# Minibinder variants against Activator of Hsp90 ATPase homologue 1/2-like C-terminal domain-containing protein from Cyanobacteriota

Target sequence: MPGLHTDIEIDAPRAAVWQALVHKEDWYRWNTFLFDQAPDRPFRQGHTVNLALRRLERDEKTVLNPLVTHLQPQRCLRWVAKIPGLRSEHVFQLQDIGPQRTKYSHQERLSGPLSRLFLPFIRQDERKGLRRMAQQLKRYVEYDYARERYR

Starting binder: DPKEEEAQAVLRKLSRAELEDKESKLEILQSHFSGLLEEHKGGAPESAISFAQLAKAQMERALRRIRRALA

Co-folded model of the target and the binder:
């Protein structure tokens, strides 16, 4: 399957991970890969959102306005961007792996006639961006969840 | 930039013929995305326009890296 994938185990319940993932208006606190450009437009199935991306830490941000195709609370968020010849789908999934542990998965799936030509040129930068976001999400949620428990 | 130097190190392992092949493929992709932006002014959905612009920017970066390695 042409695409990119990362997963990471987070020592927090699925609800806590989900809150951090979907409250994009708060991404500025932890996320250096994806940026919210319109806090008043929450993720909603069938609607676009206004985002920006920074694949490498020193990049300029680049706008992306993907269409949310699937939103299952605490389980899955999917969005799509497409043009003639190329379709990009991002799939975020959360899975319980223990009472206080969640598996976070982020996959970018490329399809269309140009996908096999396109993927090799972006693979390394995209992989780094996906992984960086996953690590930042883990650190952010684990810090918040631990602090809340021991207050 | 250490990330750019990492990318250059990988590219310097490739032959000139391999780099020229990659350059040609990138030029095809860049031309495709530029053409889409020209053809679909005002008529395409916002999500398609932003994706075409993003894809074009990605290919421009890759092309700059290849051309630097060929220099």
């Amino acid at each position: 399957m042409p695409g990119l994938h990362t997963d990471i185990e987070i020592d927090a319940p699925r609800a806590a991970v989900w809150q951090a993932l979907v409250h994009k208006e708060d991404w500025y606190r932890w996320n250096t890969f994806l940026f919210d450009q319109a806090p008043d437009r929450p993720f909603r199935q069938g609607h676009t959102v206004n985002l920006a991306l920074r694949r490498l830490e020193r990049d300029e941000k680049t706008v992306l306005n993907p269409l949310v195709t699937h939103l299952q609370p605490q389980r899955c968020l999917r969005w799509v961007a497409k043009i003639p010849g190329l379709r990009s789908e991002h799939v975020f999934q959360l899975q319980d792996i223990g009472p206080q542990r969640t598996k976070y998965s982020h996959q970018e799936r490329l399809s269309g006639p140009l996908s096999r030509l396109f993927l090799p040129f972006i693979r390394q930068d995209e992989r780094k961006g996906l992984r960086r976001m996953a690590q930042q999400l883990k650190r952010y949620v684990e810090y918040d969840y631990a602090r809340e428990r021991y207050r | 930039d250490p990330k750019e130097e990492e990318a250059q190190a990988v590219l310097r392992k490739l032959s000139r013929a391999e780099l020229e092949d990659k350059e040609s493929k990138l030029e095809i992709l860049q031309s495709h995305f530029s053409g889409l932006l020209e053809e679909h002014k005002g008529g395409a959905p916002e999500s398609a326009i932003s994706f075409a612009q993003l894809a074009k920017a990605q290919m421009e970066r890759a092309l700059r890296r290849i051309r630097r390695a060929l220099a």

All structures and binding effects described here, however plausible, were computed rather than measured.

## Helix 3 and the target's strands and loops

The first variant made the substitution L54->I in binder helix 3, where leucine lay against target L53 and T62. It scored below the starting design, which remained the baseline. The binder shifted, and I54 met target E60 instead, suggesting that branching near the backbone fitted this site poorly.

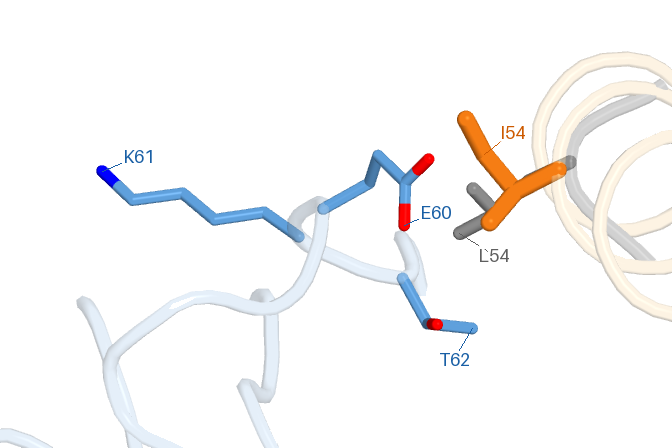
L54->I near target E60, K61 and T62, with the old binder overlaid on the new pose (old side chain gray, new orange, target blue). Throughout, dashed lines are the polar contacts of just the one model drawn; some don't hold up in repeat predictions, and the text doesn't count them.

S47->L replaced a helix 3 serine that only grazed target N65 and P66. Predicted affinity decreased sharply, and no reliable binding pose emerged. There may have been too little room for leucine.

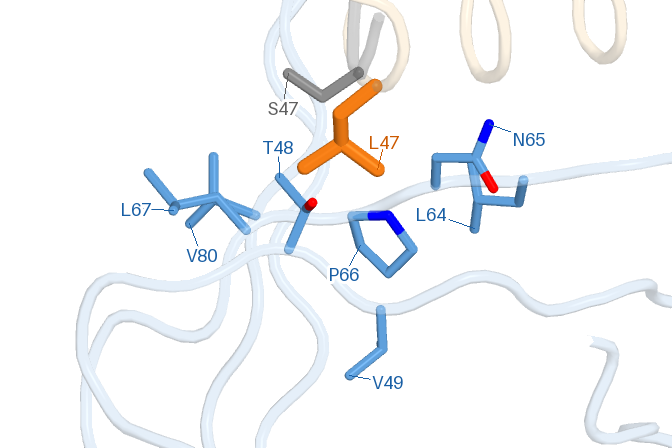
S47->L, overlaid on the baseline pose near target N65 and P66.

L54->Q put a polar amide in place of the leucine contacting target L53 and T62. This variant scored far below the baseline. In a shifted pose, Q54 kept T62 but lost L53, which probably needed a nonpolar partner of leucine's shape.

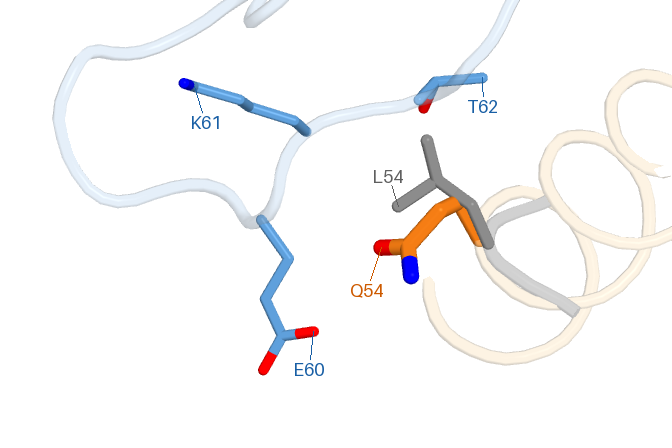
L54->Q near target E60 and T62, with the old binder overlaid on the new pose.

R61->A shortened the helix 3 arginine that formed a salt bridge with target D59. The substitution was expected to hurt greatly. The binder could not be placed with confidence, plausibly because alanine offered the acidic loop no opposing charge.

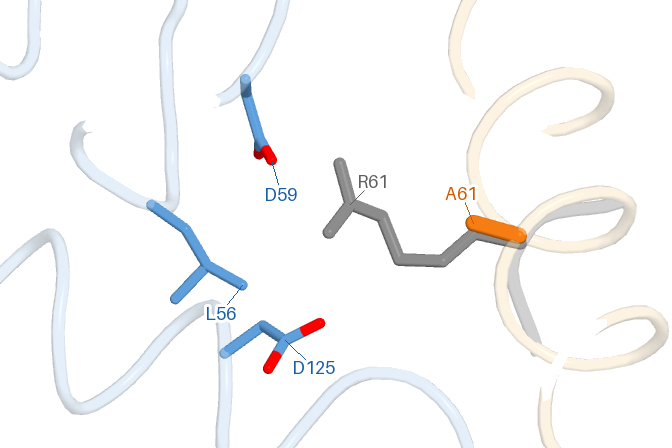
R61->A, overlaid on the baseline pose near target D59 and D125.

K3->T and E46->I were made together. Binder K3, in helix 1, brushed target L56 and K128, while E46, in helix 3, hydrogen-bonded to target N50 and N65. The pair scored far below the baseline and gave no dependable pose. Isoleucine's side chain cannot form those hydrogen bonds, although neither substitution was tested alone.

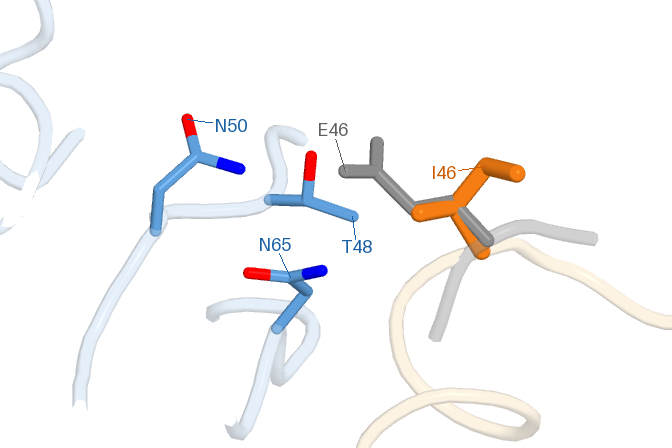
E46->I, overlaid on the baseline pose near target N50 and N65.

Q58->V altered a helix 3 glutamine resting against target R55 and I122. Predicted affinity decreased. Valine scarcely reached either residue, and the salt bridges from binder E6 and R65 to target K128 and D125 disappeared. A short, nonpolar side chain apparently had little to offer R55.

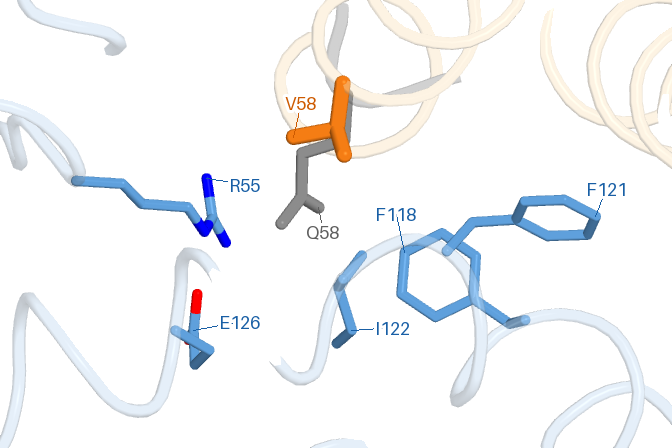
Q58->V beside target R55 and I122.

## Contacts around target F121 and K128

K22->V replaced a helix 2 lysine that leaned on target F121. It was expected to hurt severely, and the resulting pose was uncertain. Lysine's long hydrocarbon stem may have covered the aromatic ring in a way that valine, also a poorer helix former, could not.

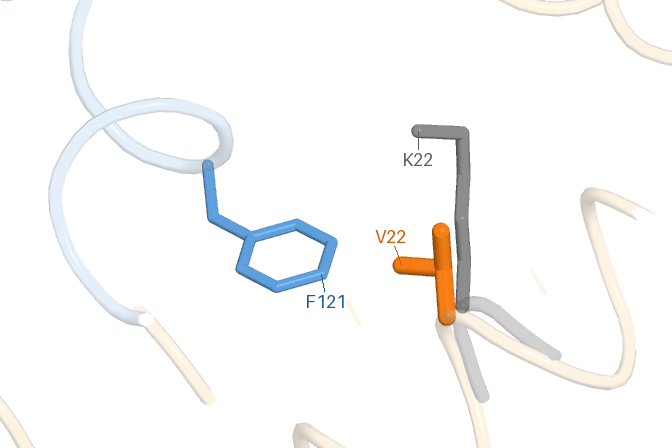
K22->V, overlaid on the baseline pose near target F121.

K3->D reversed the charge of the helix 1 residue that lightly touched target L56 and K128. Predicted affinity increased greatly, and this variant became the baseline. D3 settled against L56 and formed a salt bridge with K128, although binder M59 lost contact with target F121. The gain probably came from turning repulsion between two lysines into attraction.

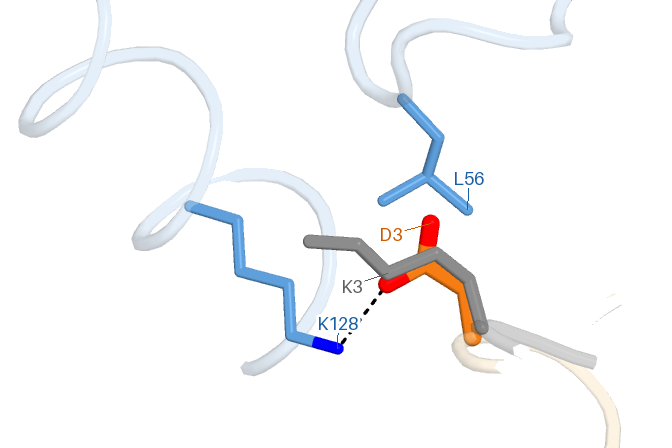
K3->D beside target L56 and K128.

## The surface around target R55 and D59

R61->K exchanged one basic residue for another at a binder position that now bridged both target D59 and D125. The variant scored about level with the baseline and was not retained. Lysine kept both salt bridges, suggesting that positive charge mattered more here than arginine's particular shape.

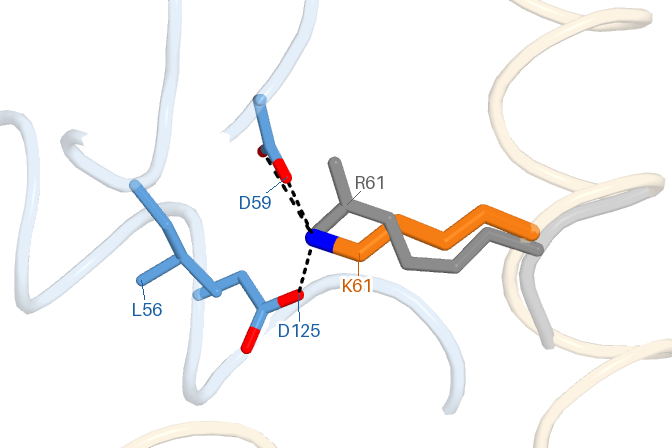
R61->K beside target D59 and D125.

L54->F enlarged the binder leucine, which in this baseline touched target L53, R55 and T62. Predicted affinity decreased. The ring retained L53 and T62 but not R55, and binder R61 came close to that like-charged residue. With isoleucine and glutamine also disfavored, the site appeared to select for shape as well as hydrophobicity.

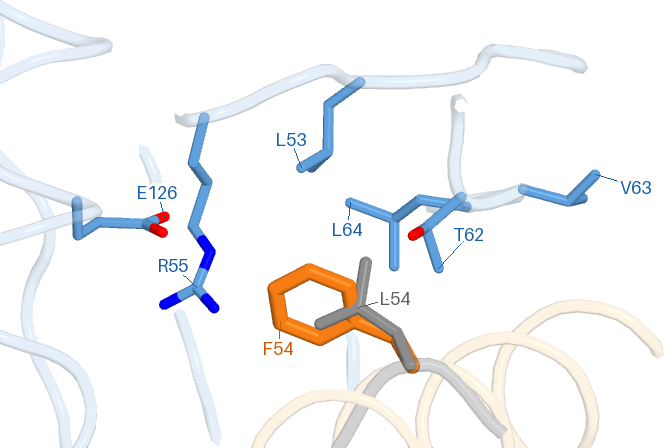
L54->F beside target L53, R55 and T62.

The next variant combined L26->F, at a helix 2 contact with target F121, and Q58->M, at the contact with target R55 and I122. It scored far below the baseline. Both new residues reached target F118, and F26 also reached target L117, while binder R61 again approached target R55. Crowding or repulsion may have outweighed the extra packing, but the two substitutions' effects could not be separated.

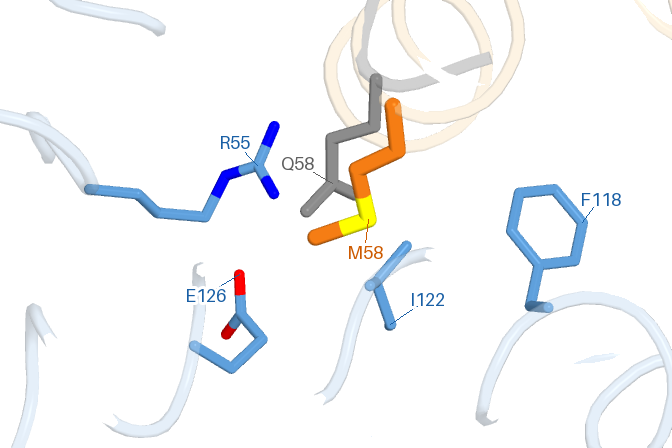
Q58->M beside target R55, F118 and I122.

Q58->S trimmed the same glutamine, next to target R55 and I122, to a small hydroxyl side chain. This was expected to help, and it joined K3->D in the baseline. S58 hydrogen-bonded to R55, and binder M59 regained target F121. Unlike valine, serine gave the arginine a polar partner, a likely reason for the difference.

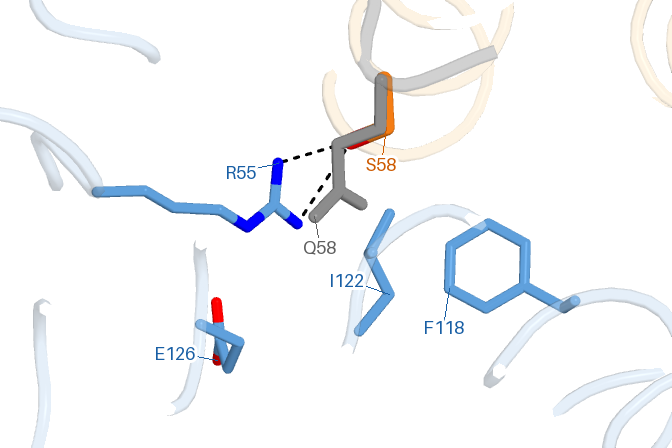
Q58->S beside target R55, F118 and I122.

## Helix 2 and the hydrophobic patch

F33->M was paired with A62->F. Binder F33, in helix 2, nestled among target I83, L86, L114 and F118, and A62, in helix 3, touched target F121. Predicted affinity decreased steeply. M33 kept only I83, F62 added target I122, and binder H32 lost its hydrogen bond to the backbone of target P84. Removing a well-seated ring, adding bulk at position 62, or both could have been responsible.

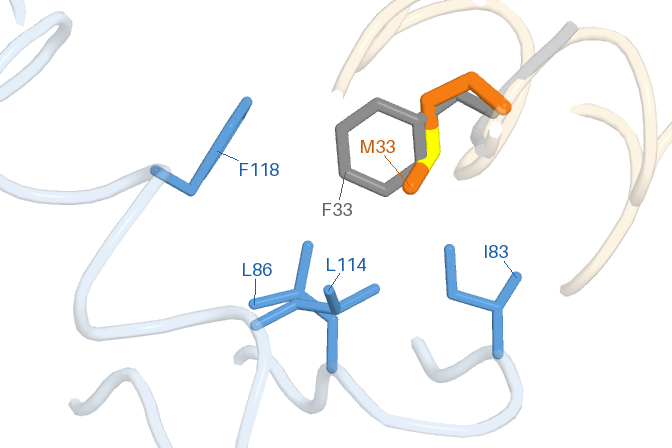
F33->M among target I83, L86, L114 and F118.

K25->H and L29->G changed neighboring turns of helix 2. Both original residues contacted target L117 and F121, and L29 also met target L114. The variant scored far below the baseline. H25 retained only L117, which G29 hardly reached. Reduced hydrophobic coverage probably contributed, as might glycine's tendency to loosen helices, though neither change was isolated.

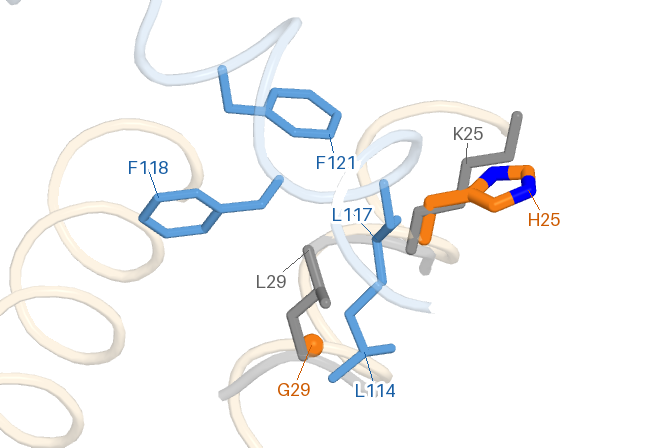
K25->H and L29->G facing target L114, L117 and F121.

H40->Y, at a helix 2 position without persistent target contact, accompanied R61->K at the salt bridges to target D59 and D125. The variant scored above the baseline, and both substitutions were carried forward. Y40 skimmed target I83 and P84, K61 preserved both bridges, and binder S58 gained contact with target F118. Because R61->K alone had been neutral on an earlier baseline, tyrosine was the likelier contributor, though its faint contacts did not fully explain the gain.

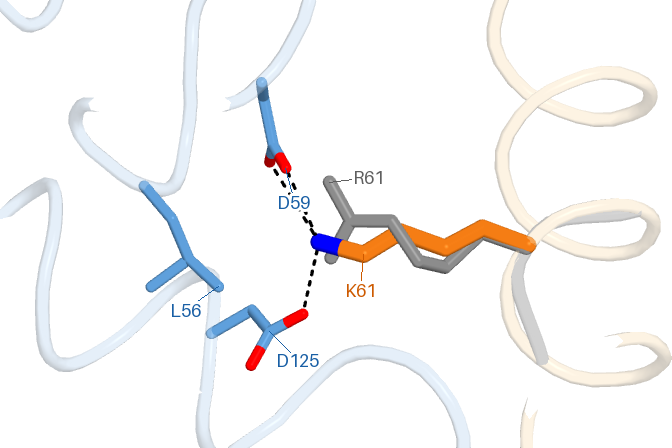
R61->K beside target L56, D59 and D125.

## The hydrogen-bonding residues of helix 3

S58->W placed a large ring where the binder serine hydrogen-bonded to target R55 and touched target F118. Predicted affinity decreased. Tryptophan spread across target R55, L110, F118, I122 and E126, but the hydrogen bond vanished and binder F51 lost target L64. Broader contact seemingly could not replace a compact polar fit.

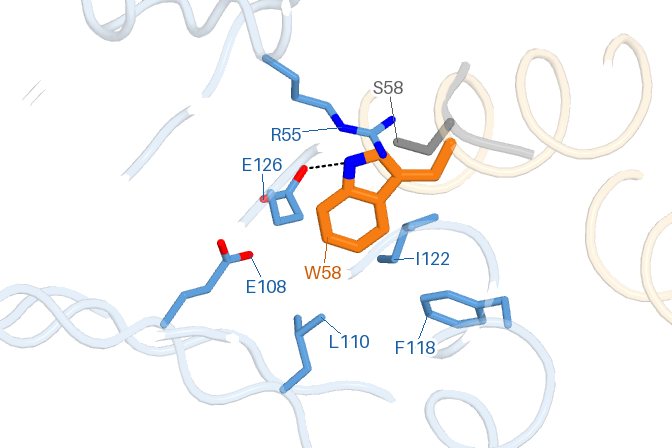
S58->W among target R55, L110, F118, I122 and E126.

E46->T was combined with S50->Y. Binder E46 hydrogen-bonded to target N50 and N65, while S50 lay along target V63, L64 and N65 and bonded to the N65 backbone. The pair was expected to hurt greatly. The binder adopted a different pose, with T46 still bonded to N65 but Y50 against target T62, I83 and L86. Tyrosine may have been too large for serine's place, although the loss of the N50 bond could also have mattered.

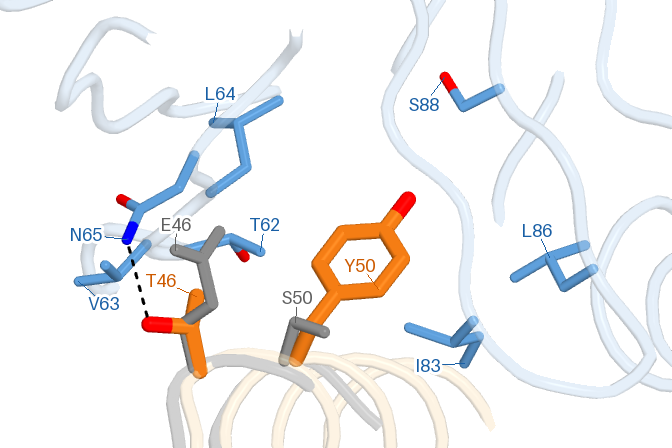
E46->T and S50->Y near target T62, N65, I83 and L86, with the old binder overlaid on the new pose.

## The whole interface

The best design carried K3->D, H40->Y, Q58->S and R61->K. It scored far above the start, and its interface was predicted with confidence.

Final binder: DPDEEEAQAVLRKLSRAELEDKESKLEILQSHFSGLLEEYKGGAPESAISFAQLAKASMEKALRRIRRALA

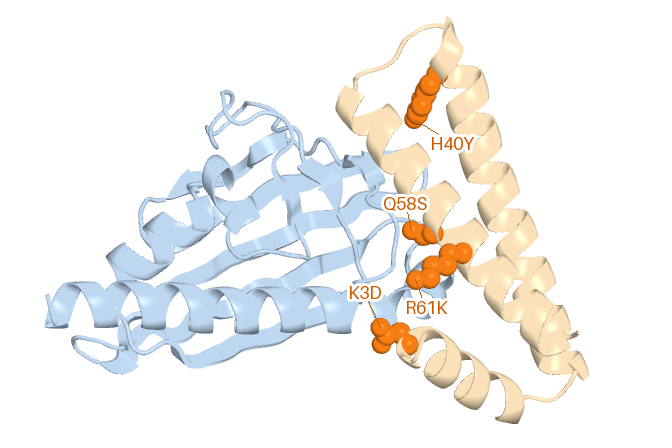
The final complex, with the target pale blue, the binder pale orange and side chains that differ from the start as orange spheres.

The predictions favored a binder that covered the target's hydrophobic surface with well-fitted side chains. Binder L26, L29 and the long stems of K22 and K25 covered the region of target L117 and F121, while aromatic F33 and F51 engaged target I83 and L86. At binder position 54, leucine was preferred to every alternative tried.

Around this core, the predictions favored complementary charges and hydrogen bonds: an acid at binder position 3 facing target K128, arginine or lysine at 61 facing target D59 and D125, and a small polar residue at 58 facing target R55. They also supported keeping binder E46 and S50 beside target N65, and probably tyrosine at 40, although that evidence came from paired substitutions.

The changes to avoid were bulk in place of the helix 3 serines, valine at 22 or 58, loss of the charge at 61 and, less certainly, thinner packing along helix 2. Touching more of the target did not by itself increase predicted affinity.